Tuning a nanobody against a Thioalkalivibrio DUF3293 protein

The target is a DUF3293 domain-containing protein from Thioalkalivibrio, and the sequence used may be just one domain of it. The site spans several strands, the surrounding loops and a helix near the C-terminus.

Target sequence: MYAAAHYRVQLPPGPTGSLHTAATTLDLRIGEPHAELARQLSARGHARITLITAHNPFSRPSGATENARRQEQLRATITSAGRPAWPATSGDPDGEWPEEPGFGIPDLPPAIRDHWLEKFEQNAVVECEPPRAPELVWHPRLRSGPGP

Starting nanobody: QVQLQESGGGLVQPGSSLRLSCAASGFTFSDHPMHWVRQAPGKGPEWVSIIAVNGKFANYATSVKGRFSISRDNPSKTLYLQMNSLRPEDSAVYYCARVREEEAPFSLARPPPYYRGQGTQVTVSS

The two are predicted to dock like this:
């Protein structure tokens, strides 16, 4: 029986002067609202977080070297767009499958999210806008591909 | 309750074709991407294909691309897999699947936890 996947994101220290903005690591689960994430995002001036990877495009396993290259491409794309790329992982709480690296991106506009899902050939991202629970957001073509 | 029932498997010779079907119930079929996964004896599950909610976009594992075709008919709540140019290494139990979204990894490169049926056996033997 699979345990529910967990999504871990590392938030850097926030703005000076707040007791609740020290660097922190948060564990998220789809379908479970997360009050501490809401506080930590708000304290940093953010309303939403998107977790994305470039590993294994469209679920096709790739070798470690190619996945590392793709992940660096993603990191560079995020930072060139002027956005933070917070370290993130997804995994099994019981450790039964390997953790998969990704990035957490605060306040990523949906149009850019969808463009990067296409660019990096990923089936889905995890996105959370508190107080809503984290959710899986499918690639735009998987949700509503081109009409006839 | 999510129910998926596969059919259409059988024993065939290499180079043959088969068409698998899957009847779905217990959820809004047209709201979910659907998958085929397979499992050969003594091996872990292997993702085969995904199809978009409207049926207009699909992706395939490298091992089957160009030979297999996934399709769906939303009014009849049915998923299909057309398998052409079958090889002995395609021998497996094939499962119709919907991702359990709360348990899915980022990339879905590994078979994520699925709702799935009992499967249908495909055996390709010379």
């Amino acid at each position: 029986m699979y345990a529910a996947a967990h999504y871990r994101v590392q938030l850097p220290p926030g703005p000076t002067g707040s007791l609740h903005t020290a660097a922190t690591t948060l564990d998220l689960r789809i379908g479970e609202p997360h009050a501490e994430l809401a506080r930590q995002l708000s304290a940093r001036g953010h309303a939403r977080i998107t977790l994305i990877t470039a590993h294994n495009p469209f679920s096709r396993p790739s070798g470690a070297t190619e996945n590392a290259r793709r992940q660096e491409q993603l990191r560079a794309t995020i930072t060139s767009a002027g956005r933070p790329a917070w370290p993130a992982t997804s995994g099994d709480p019981d450790g039964e499958w390997p953790e998969e690296p990704g990035f957490g991106i605060p306040d990523l506009p949906p149009a850019i999210r969808d463009h990067w899902l296409e660019k990096f050939e990923q089936n889905a991202v995890v996105e959370c806008e508190p107080p809503r629970a984290p959710e899986l957001v499918w690639h735009p073509r998987l949700r509503s591909g081109p009409g006839p | 309750q999510v129910q998926l029932q596969e059919s259409g498997g059988g024993l065939v010779q290499p180079g043959s074709s088969l068409r698998l079907s899957c009847a779905a119930s217990g959820f809004t079929f047209s709201d979910h991407p659907m998958h085929w996964v397979r499992q050969a004896p003594g091996k872990g599950p292997e993702w085969v294909s995904i199809i978009a909610v409207n049926g207009k976009f699909a992706n395939y594992a490298t091992s089957v691309k160009g030979r297999f075709s996934i399709s769906r008919d939303n009014p009849s709540k049915t998923l299909y897999l057309q398998m052409n140019s079958l090889r002995p290494e395609d021998s497996a139990v094939y499962y119709c699947a919907r991702v359990r979204e709360e348990e899915a990894p980022f990339s879905l490169a590994r078979p994520p936890p699925y709702y799935r049926g009992q499967g249908t056996q495909v055996t390709v033997s010379s």

Every structure here is a computed model, and every outcome is a prediction drawn from such models rather than a measurement. Residues are numbered sequentially along each chain, not by an antibody scheme. All mutations are in the nanobody, and each round is compared with the baseline, the best design so far.

Round 1. In CDR3, Glu103 rests against target Ala4. What follows from changing glutamate 103 to leucine?

Result: The variant ranks lower and is dropped. It has no reliable modeled pose, so contacts cannot explain the decline.

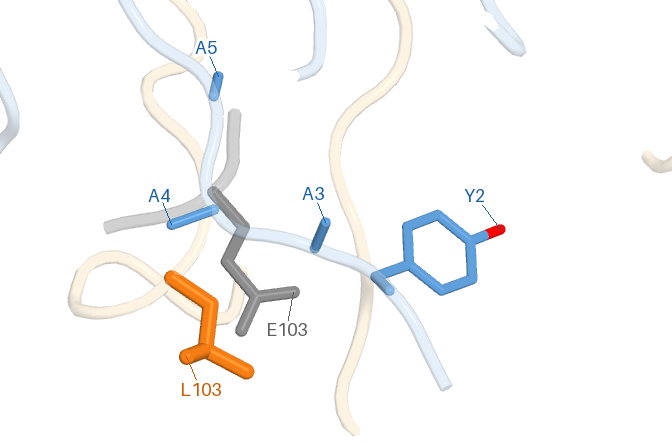
Glutamate 103 to leucine beside target Tyr2, Ala3, Ala4 and Ala5, with the old side chain gray, the new one orange and target residues blue. Dashes in these pictures mark polar contacts in a single prediction; the text goes by what most predictions agree on, which may be fewer bonds.

Round 2. Leu108 touches target Trp138, and its backbone hydrogen-bonds to target Ser59. How does leucine 108 to glycine fare?

Result: It gives a poorer predicted binder, with an uncertain pose, and leucine stays. Glycine frees the backbone, which may loosen this part of CDR3.

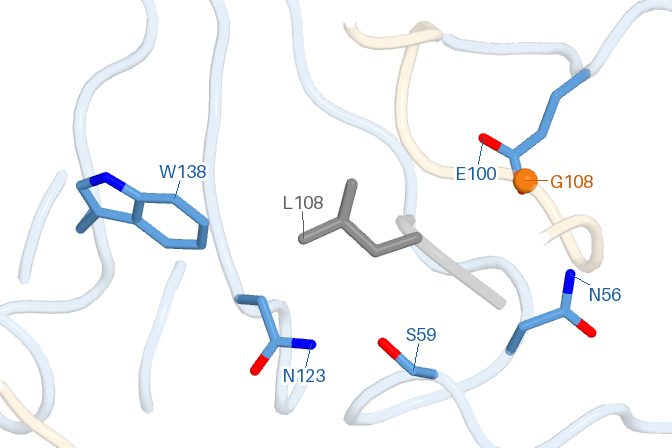
Leucine 108 to glycine, overlaid on the baseline pose near target Ser59, Asn123 and Trp138.

Round 3. Arg110 lies against target Trp97 and Pro98, hydrogen-bonding to the latter's backbone. What does arginine 110 to serine do?

Result: The mutation is expected to reduce affinity and is not kept. No dependable pose emerges, but serine may be too short to reach this target loop.

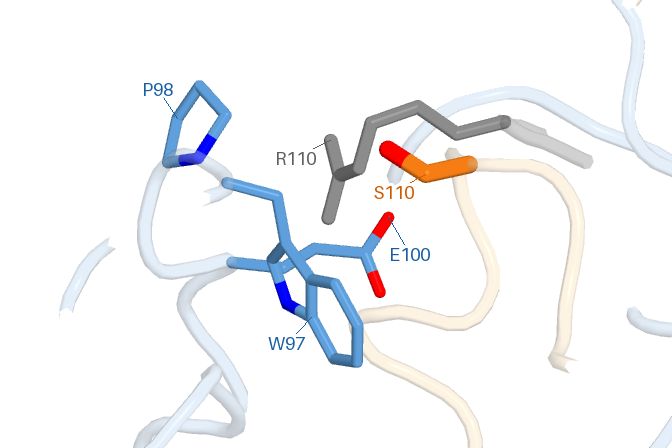
Arginine 110 to serine, overlaid on the baseline pose near target Trp97, Pro98 and Glu100.

Round 4. In CDR2, Val53 contacts target Arg143 and shares a backbone-to-backbone hydrogen bond with target Leu142. What is the effect of valine 53 to isoleucine?

Result: The design ranks lower, so valine remains. Its placement is uncertain, though the extra carbon might disturb the close approach of the backbones.

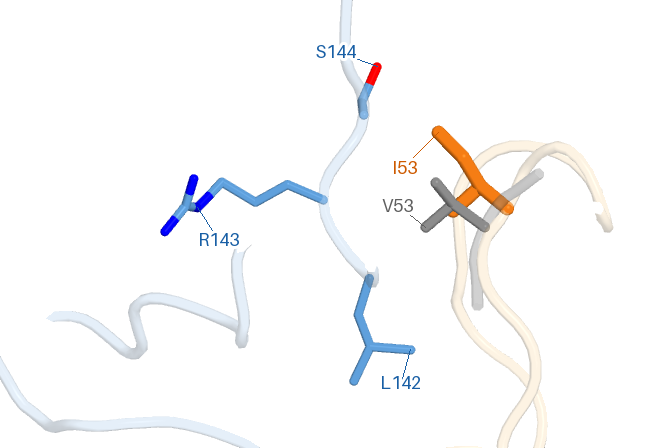
Valine 53 to isoleucine beside target Leu142, Arg143 and Ser144.

Round 5. Ala52 sits against target Leu142. How does alanine 52 to valine compare?

Result: This nanobody is far less likely to bind, by the model, and is discarded. It cannot be placed confidently. Plausibly, there is no room for a branched side chain so close to the target helix.

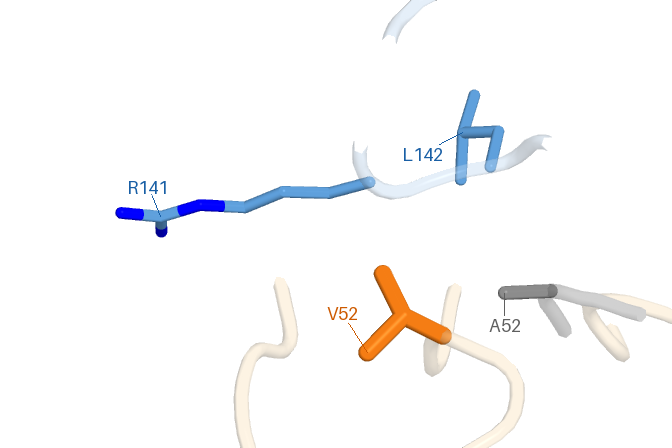
Alanine 52 to valine beside target Arg141 and Leu142.

Round 6. Phe57 touches target Arg141 and Leu142, while Phe106 nestles among target Tyr7, Leu51, Thr53, Thr89, Ser90 and Glu100 through Gly102. What comes of phenylalanine 57 to tryptophan together with phenylalanine 106 to glutamine?

Result: The pair ranks far lower, with no trustworthy pose, and neither mutation is kept. Removing a well-surrounded ring at 106 is a likely cause, but the larger ring at 57 could also contribute.

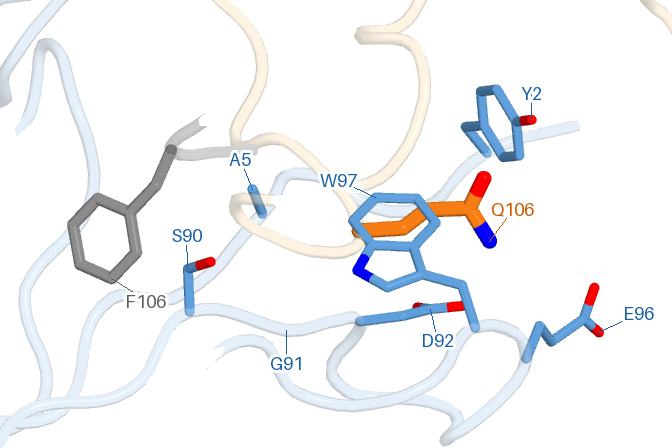
Phenylalanine 106 to glutamine, overlaid on the baseline pose with target Ser90, Gly91 and Trp97.

Round 7. Leu108 has its contact with target Trp138 and its backbone bond to target Ser59. What happens with leucine 108 to glutamine?

Result: The ranking is about unchanged, and the baseline stands. Gln108 keeps the backbone bond but leaves target Trp138, and a few contacts shift elsewhere. Leucine's packing thus seems dispensable, which fits the idea that glycine's problem is flexibility.

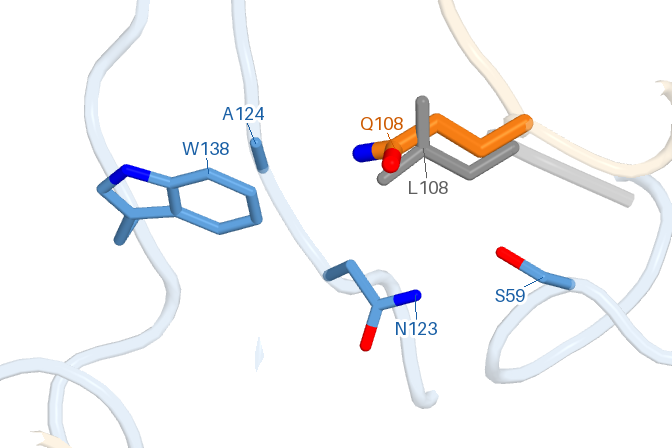
Leucine 108 to glutamine among target Ser59, Asn123, Ala124 and Trp138.

Round 8. The backbone of Ala104 hydrogen-bonds to target Tyr7, which also lines the pocket holding the nanobody's Phe106. How do alanine 104 to lysine and phenylalanine 106 to tryptophan fare together?

Result: They make a far poorer predicted binder and are dropped. The pose is unresolved. Tryptophan may overfill the pocket, or lysine may crowd its edge; the effects cannot be separated.

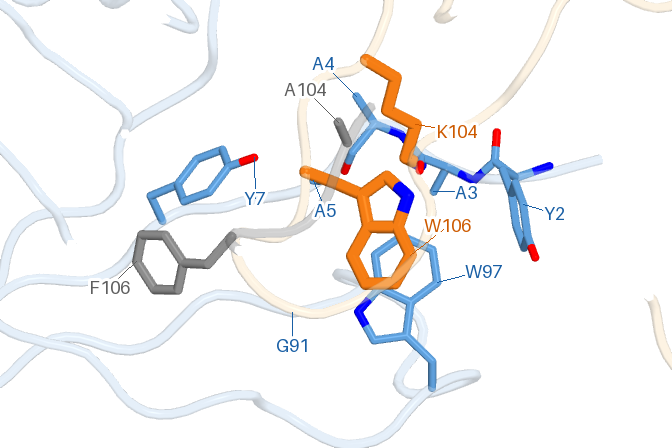
Alanine 104 to lysine and phenylalanine 106 to tryptophan, overlaid on the baseline pose near target Ala5, Tyr7 and Trp97.

Round 9. In CDR2, Asn59 touches target Phe58 and hydrogen-bonds to target Arg60. What does asparagine 59 to glutamate do?

Result: It is expected to enhance affinity and enters the baseline. Glu59 still touches target Phe58 and now forms a salt bridge with target Arg60, a pairing of opposite charges that probably explains the gain. The nanobody's Asn54 also bonds to the backbone of target Ser144, and its Phe57 reaches target Phe58.

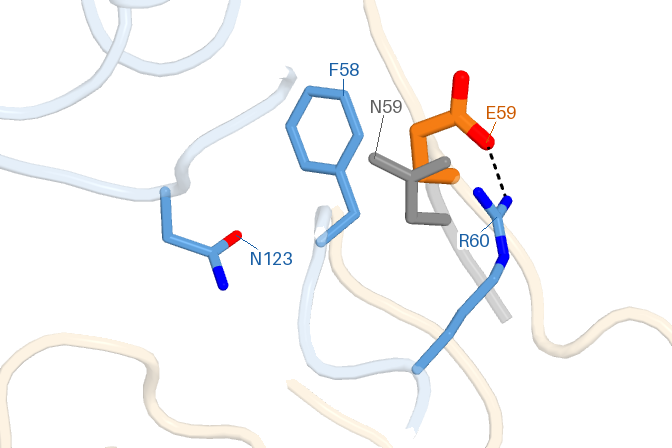
Asparagine 59 to glutamate beside target Phe58, Arg60 and Asn123.

Round 10. Phe106 occupies its pocket, with backbone hydrogen bonds to target Ser90 and Glu100. What follows from phenylalanine 106 to histidine?

Result: The variant ranks far lower and lacks a reliable pose, so phenylalanine stays. This single mutation shows that the position matters in itself. Histidine's smaller, more polar ring probably replaces the hydrophobic packing poorly.

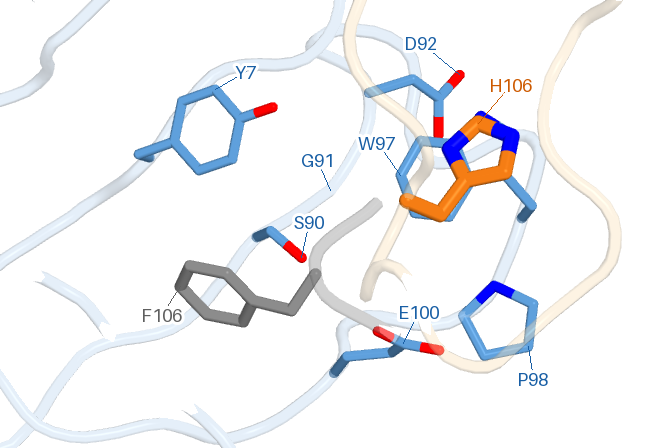
Phenylalanine 106 to histidine, overlaid on the baseline pose near target Tyr7, Ser90 and Glu100.

Round 11. Ser107 touches target His55 and hydrogen-bonds, through side chain or backbone, to target Asn56, Glu100 and Asn123. How does serine 107 to arginine compare?

Result: By the model, binding becomes far less likely, and serine is retained. There is no firm pose to inspect. Despite the nearby negative charge, arginine is probably too bulky for the hydrogen-bond network that serine fits.

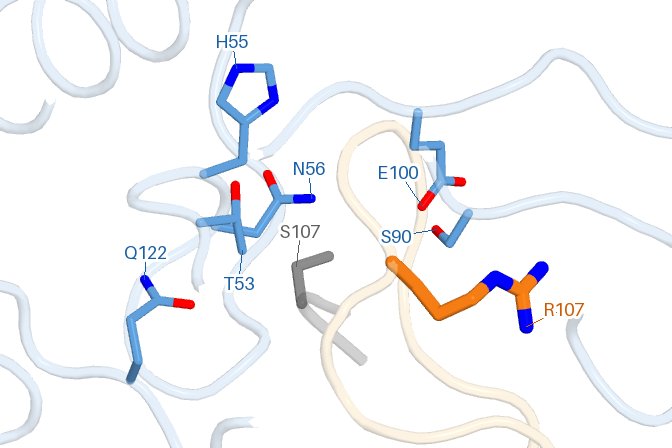
Serine 107 to arginine among target His55, Asn56, Glu100 and Gln122.

Round 12. Pro105 leans on target Trp97. What is the effect of proline 105 to threonine?

Result: The design is a far better predicted binder and becomes the baseline. Thr105 lies against target Ser90 and Gly91 and hydrogen-bonds to target Glu100. The nanobody's Phe106 additionally reaches target Ile52, although its Asn54 loses the bond to target Ser144 and its Glu101 stops packing against target Trp138. Adding a hydroxyl and lifting proline's backbone constraint may seat the loop more snugly.

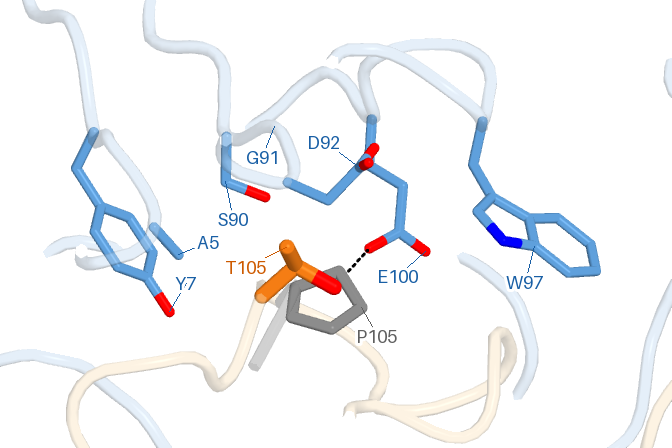
Proline 105 to threonine near target Ser90, Gly91, Trp97 and Glu100.

Round 13. Leu108 now touches target Asn123 and Trp138 and bonds to target Ser59, while Ala109 contacts target Asn56 and Ser59. What comes of leucine 108 to glutamine with alanine 109 to serine?

Result: The pair ranks lower and is set aside. Ser109 adds a hydrogen bond to target Asn56, while Gln108 loses touch with target Asn123. Glutamine's earlier neutrality casts suspicion on serine, but the baseline has since changed. Partly burying these polar groups may cost more than the new bond returns.

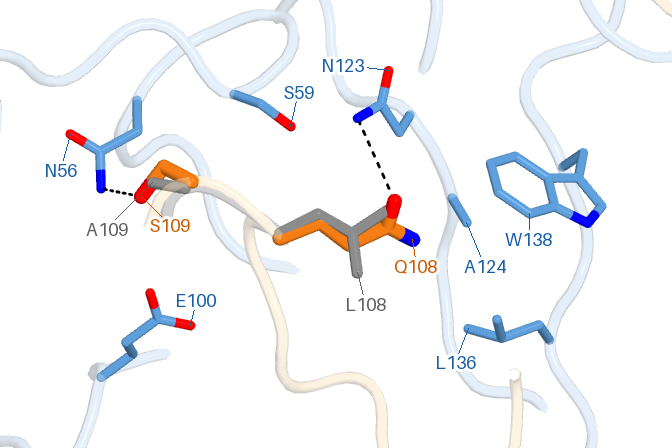
Leucine 108 to glutamine and alanine 109 to serine near target Asn56, Ser59, Asn123 and Trp138.

Round 14. Pro112 makes no consistent contact with the target. How does proline 112 to alanine fare?

Result: It ranks higher and is carried forward. Ala112 meets target Tyr2 and the nanobody's Arg110 bonds to the backbone of target Ala3, while its Ala109 leaves target Asn56 and Ser59. A less constrained loop may settle more easily against the target's N-terminus.

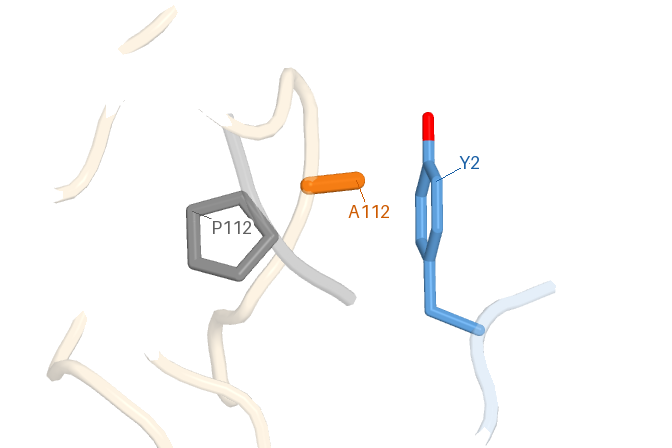
Proline 112 to alanine beside target Tyr2.

Round 15. Thr105 contacts target Ser90 and Gly91, hydrogen-bonds to target Glu100, and bonds through its backbone to target Tyr7. What does threonine 105 to isoleucine do?

Result: It is expected to reduce affinity sharply, so threonine remains. Ile105 touches target Gly91 and Glu100 but makes neither hydrogen bond. Both side chains are beta-branched, which suggests that threonine's hydroxyl and smaller size matter beyond the mere removal of proline.

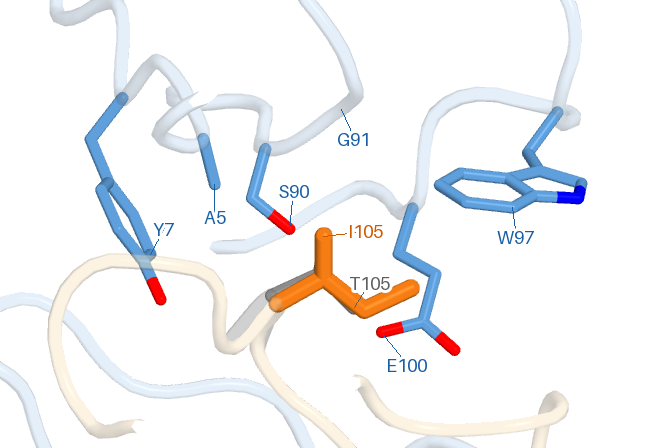
Threonine 105 to isoleucine near target Tyr7, Ser90, Gly91 and Glu100.

Round 16. Glu103 only grazes target Tyr2 through Ala5, and Pro111 rests on target Trp97. What happens with glutamate 103 to leucine plus proline 111 to valine?

Result: The nanobody is more likely to bind, by the model, and both mutations join the baseline. Leu103 settles against target Tyr2, while Val111 has no lasting target contact. Nearby hydrogen bonds rearrange, and the nanobody's Arg110 loses its bond to target Ala3. Leucine alone ranks lower in round 1, so the gain could come from valine, from the combination, or from intervening mutations that let leucine reach the aromatic ring.

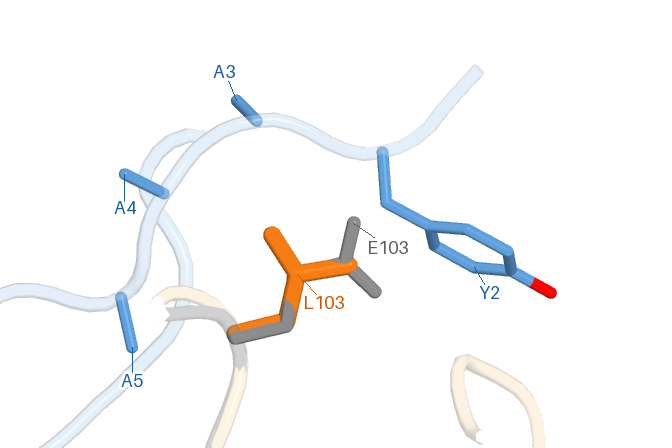
Glutamate 103 to leucine beside target Tyr2, Ala3, Ala4 and Ala5.

Round 17. Arg110 now lies against target Tyr2 and Trp97 and forms a salt bridge with target Asp92. How does arginine 110 to asparagine compare?

Result: The designs rank about level, and arginine stays. Asn110 keeps only the contact with target Trp97, so the salt bridge appears to add little. Reaching that tryptophan may be what separates asparagine from serine, though the two are tested on different baselines.

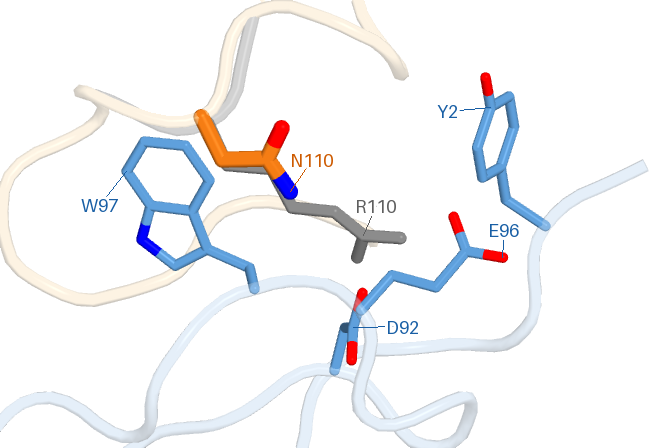
Arginine 110 to asparagine near target Tyr2, Asp92, Glu96 and Trp97.

The best design overall comes from round 16 and ranks far higher than the start, with a confidently modeled interface. It carries asparagine 59 to glutamate, glutamate 103 to leucine, proline 105 to threonine, proline 111 to valine and proline 112 to alanine.

Final nanobody: QVQLQESGGGLVQPGSSLRLSCAASGFTFSDHPMHWVRQAPGKGPEWVSIIAVNGKFAEYATSVKGRFSISRDNPSKTLYLQMNSLRPEDSAVYYCARVREELATFSLARVAPYYRGQGTQVTVSS

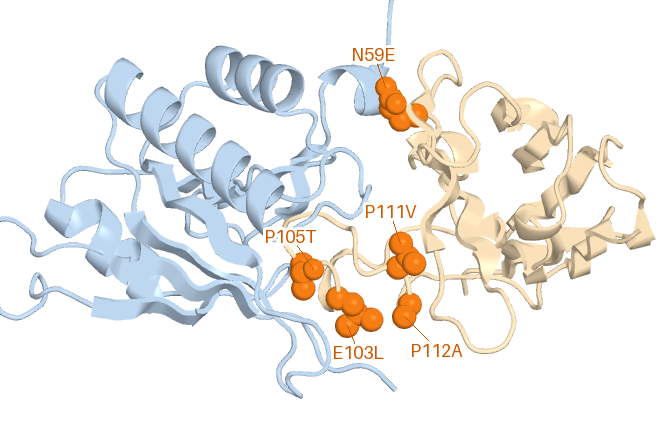
The whole final complex, with the target pale blue, the nanobody pale orange and side chains that differ from the start as orange spheres.

Against this target, the predictions favor a CDR3 anchored by positions 105 to 107: threonine beside target Ser90 and Gly91, phenylalanine in the pocket lined by target Tyr7 and Leu51, and serine bonding to target Asn56 and Glu100. The threonine's own bond to target Glu100 is not seen in the final model, so its fit may count as much as that bond. Further along, alanine is preferred to proline at 112, while Leu103 and Val111 are supported only as a pair in the remodeled loop. Glutamine at 108 and asparagine at 110 are each tolerated where tested alone.

In CDR2, the predictions favor compact Ala52 and Val53 against the helix bearing target Leu142, and an acidic side chain at 59 facing target Arg60. They argue against extra bulk at nanobody positions 52, 53 and 107, isoleucine at 105, replacing Phe106, trimming 108 to glycine or 110 to serine, and combining Gln108 with Ser109.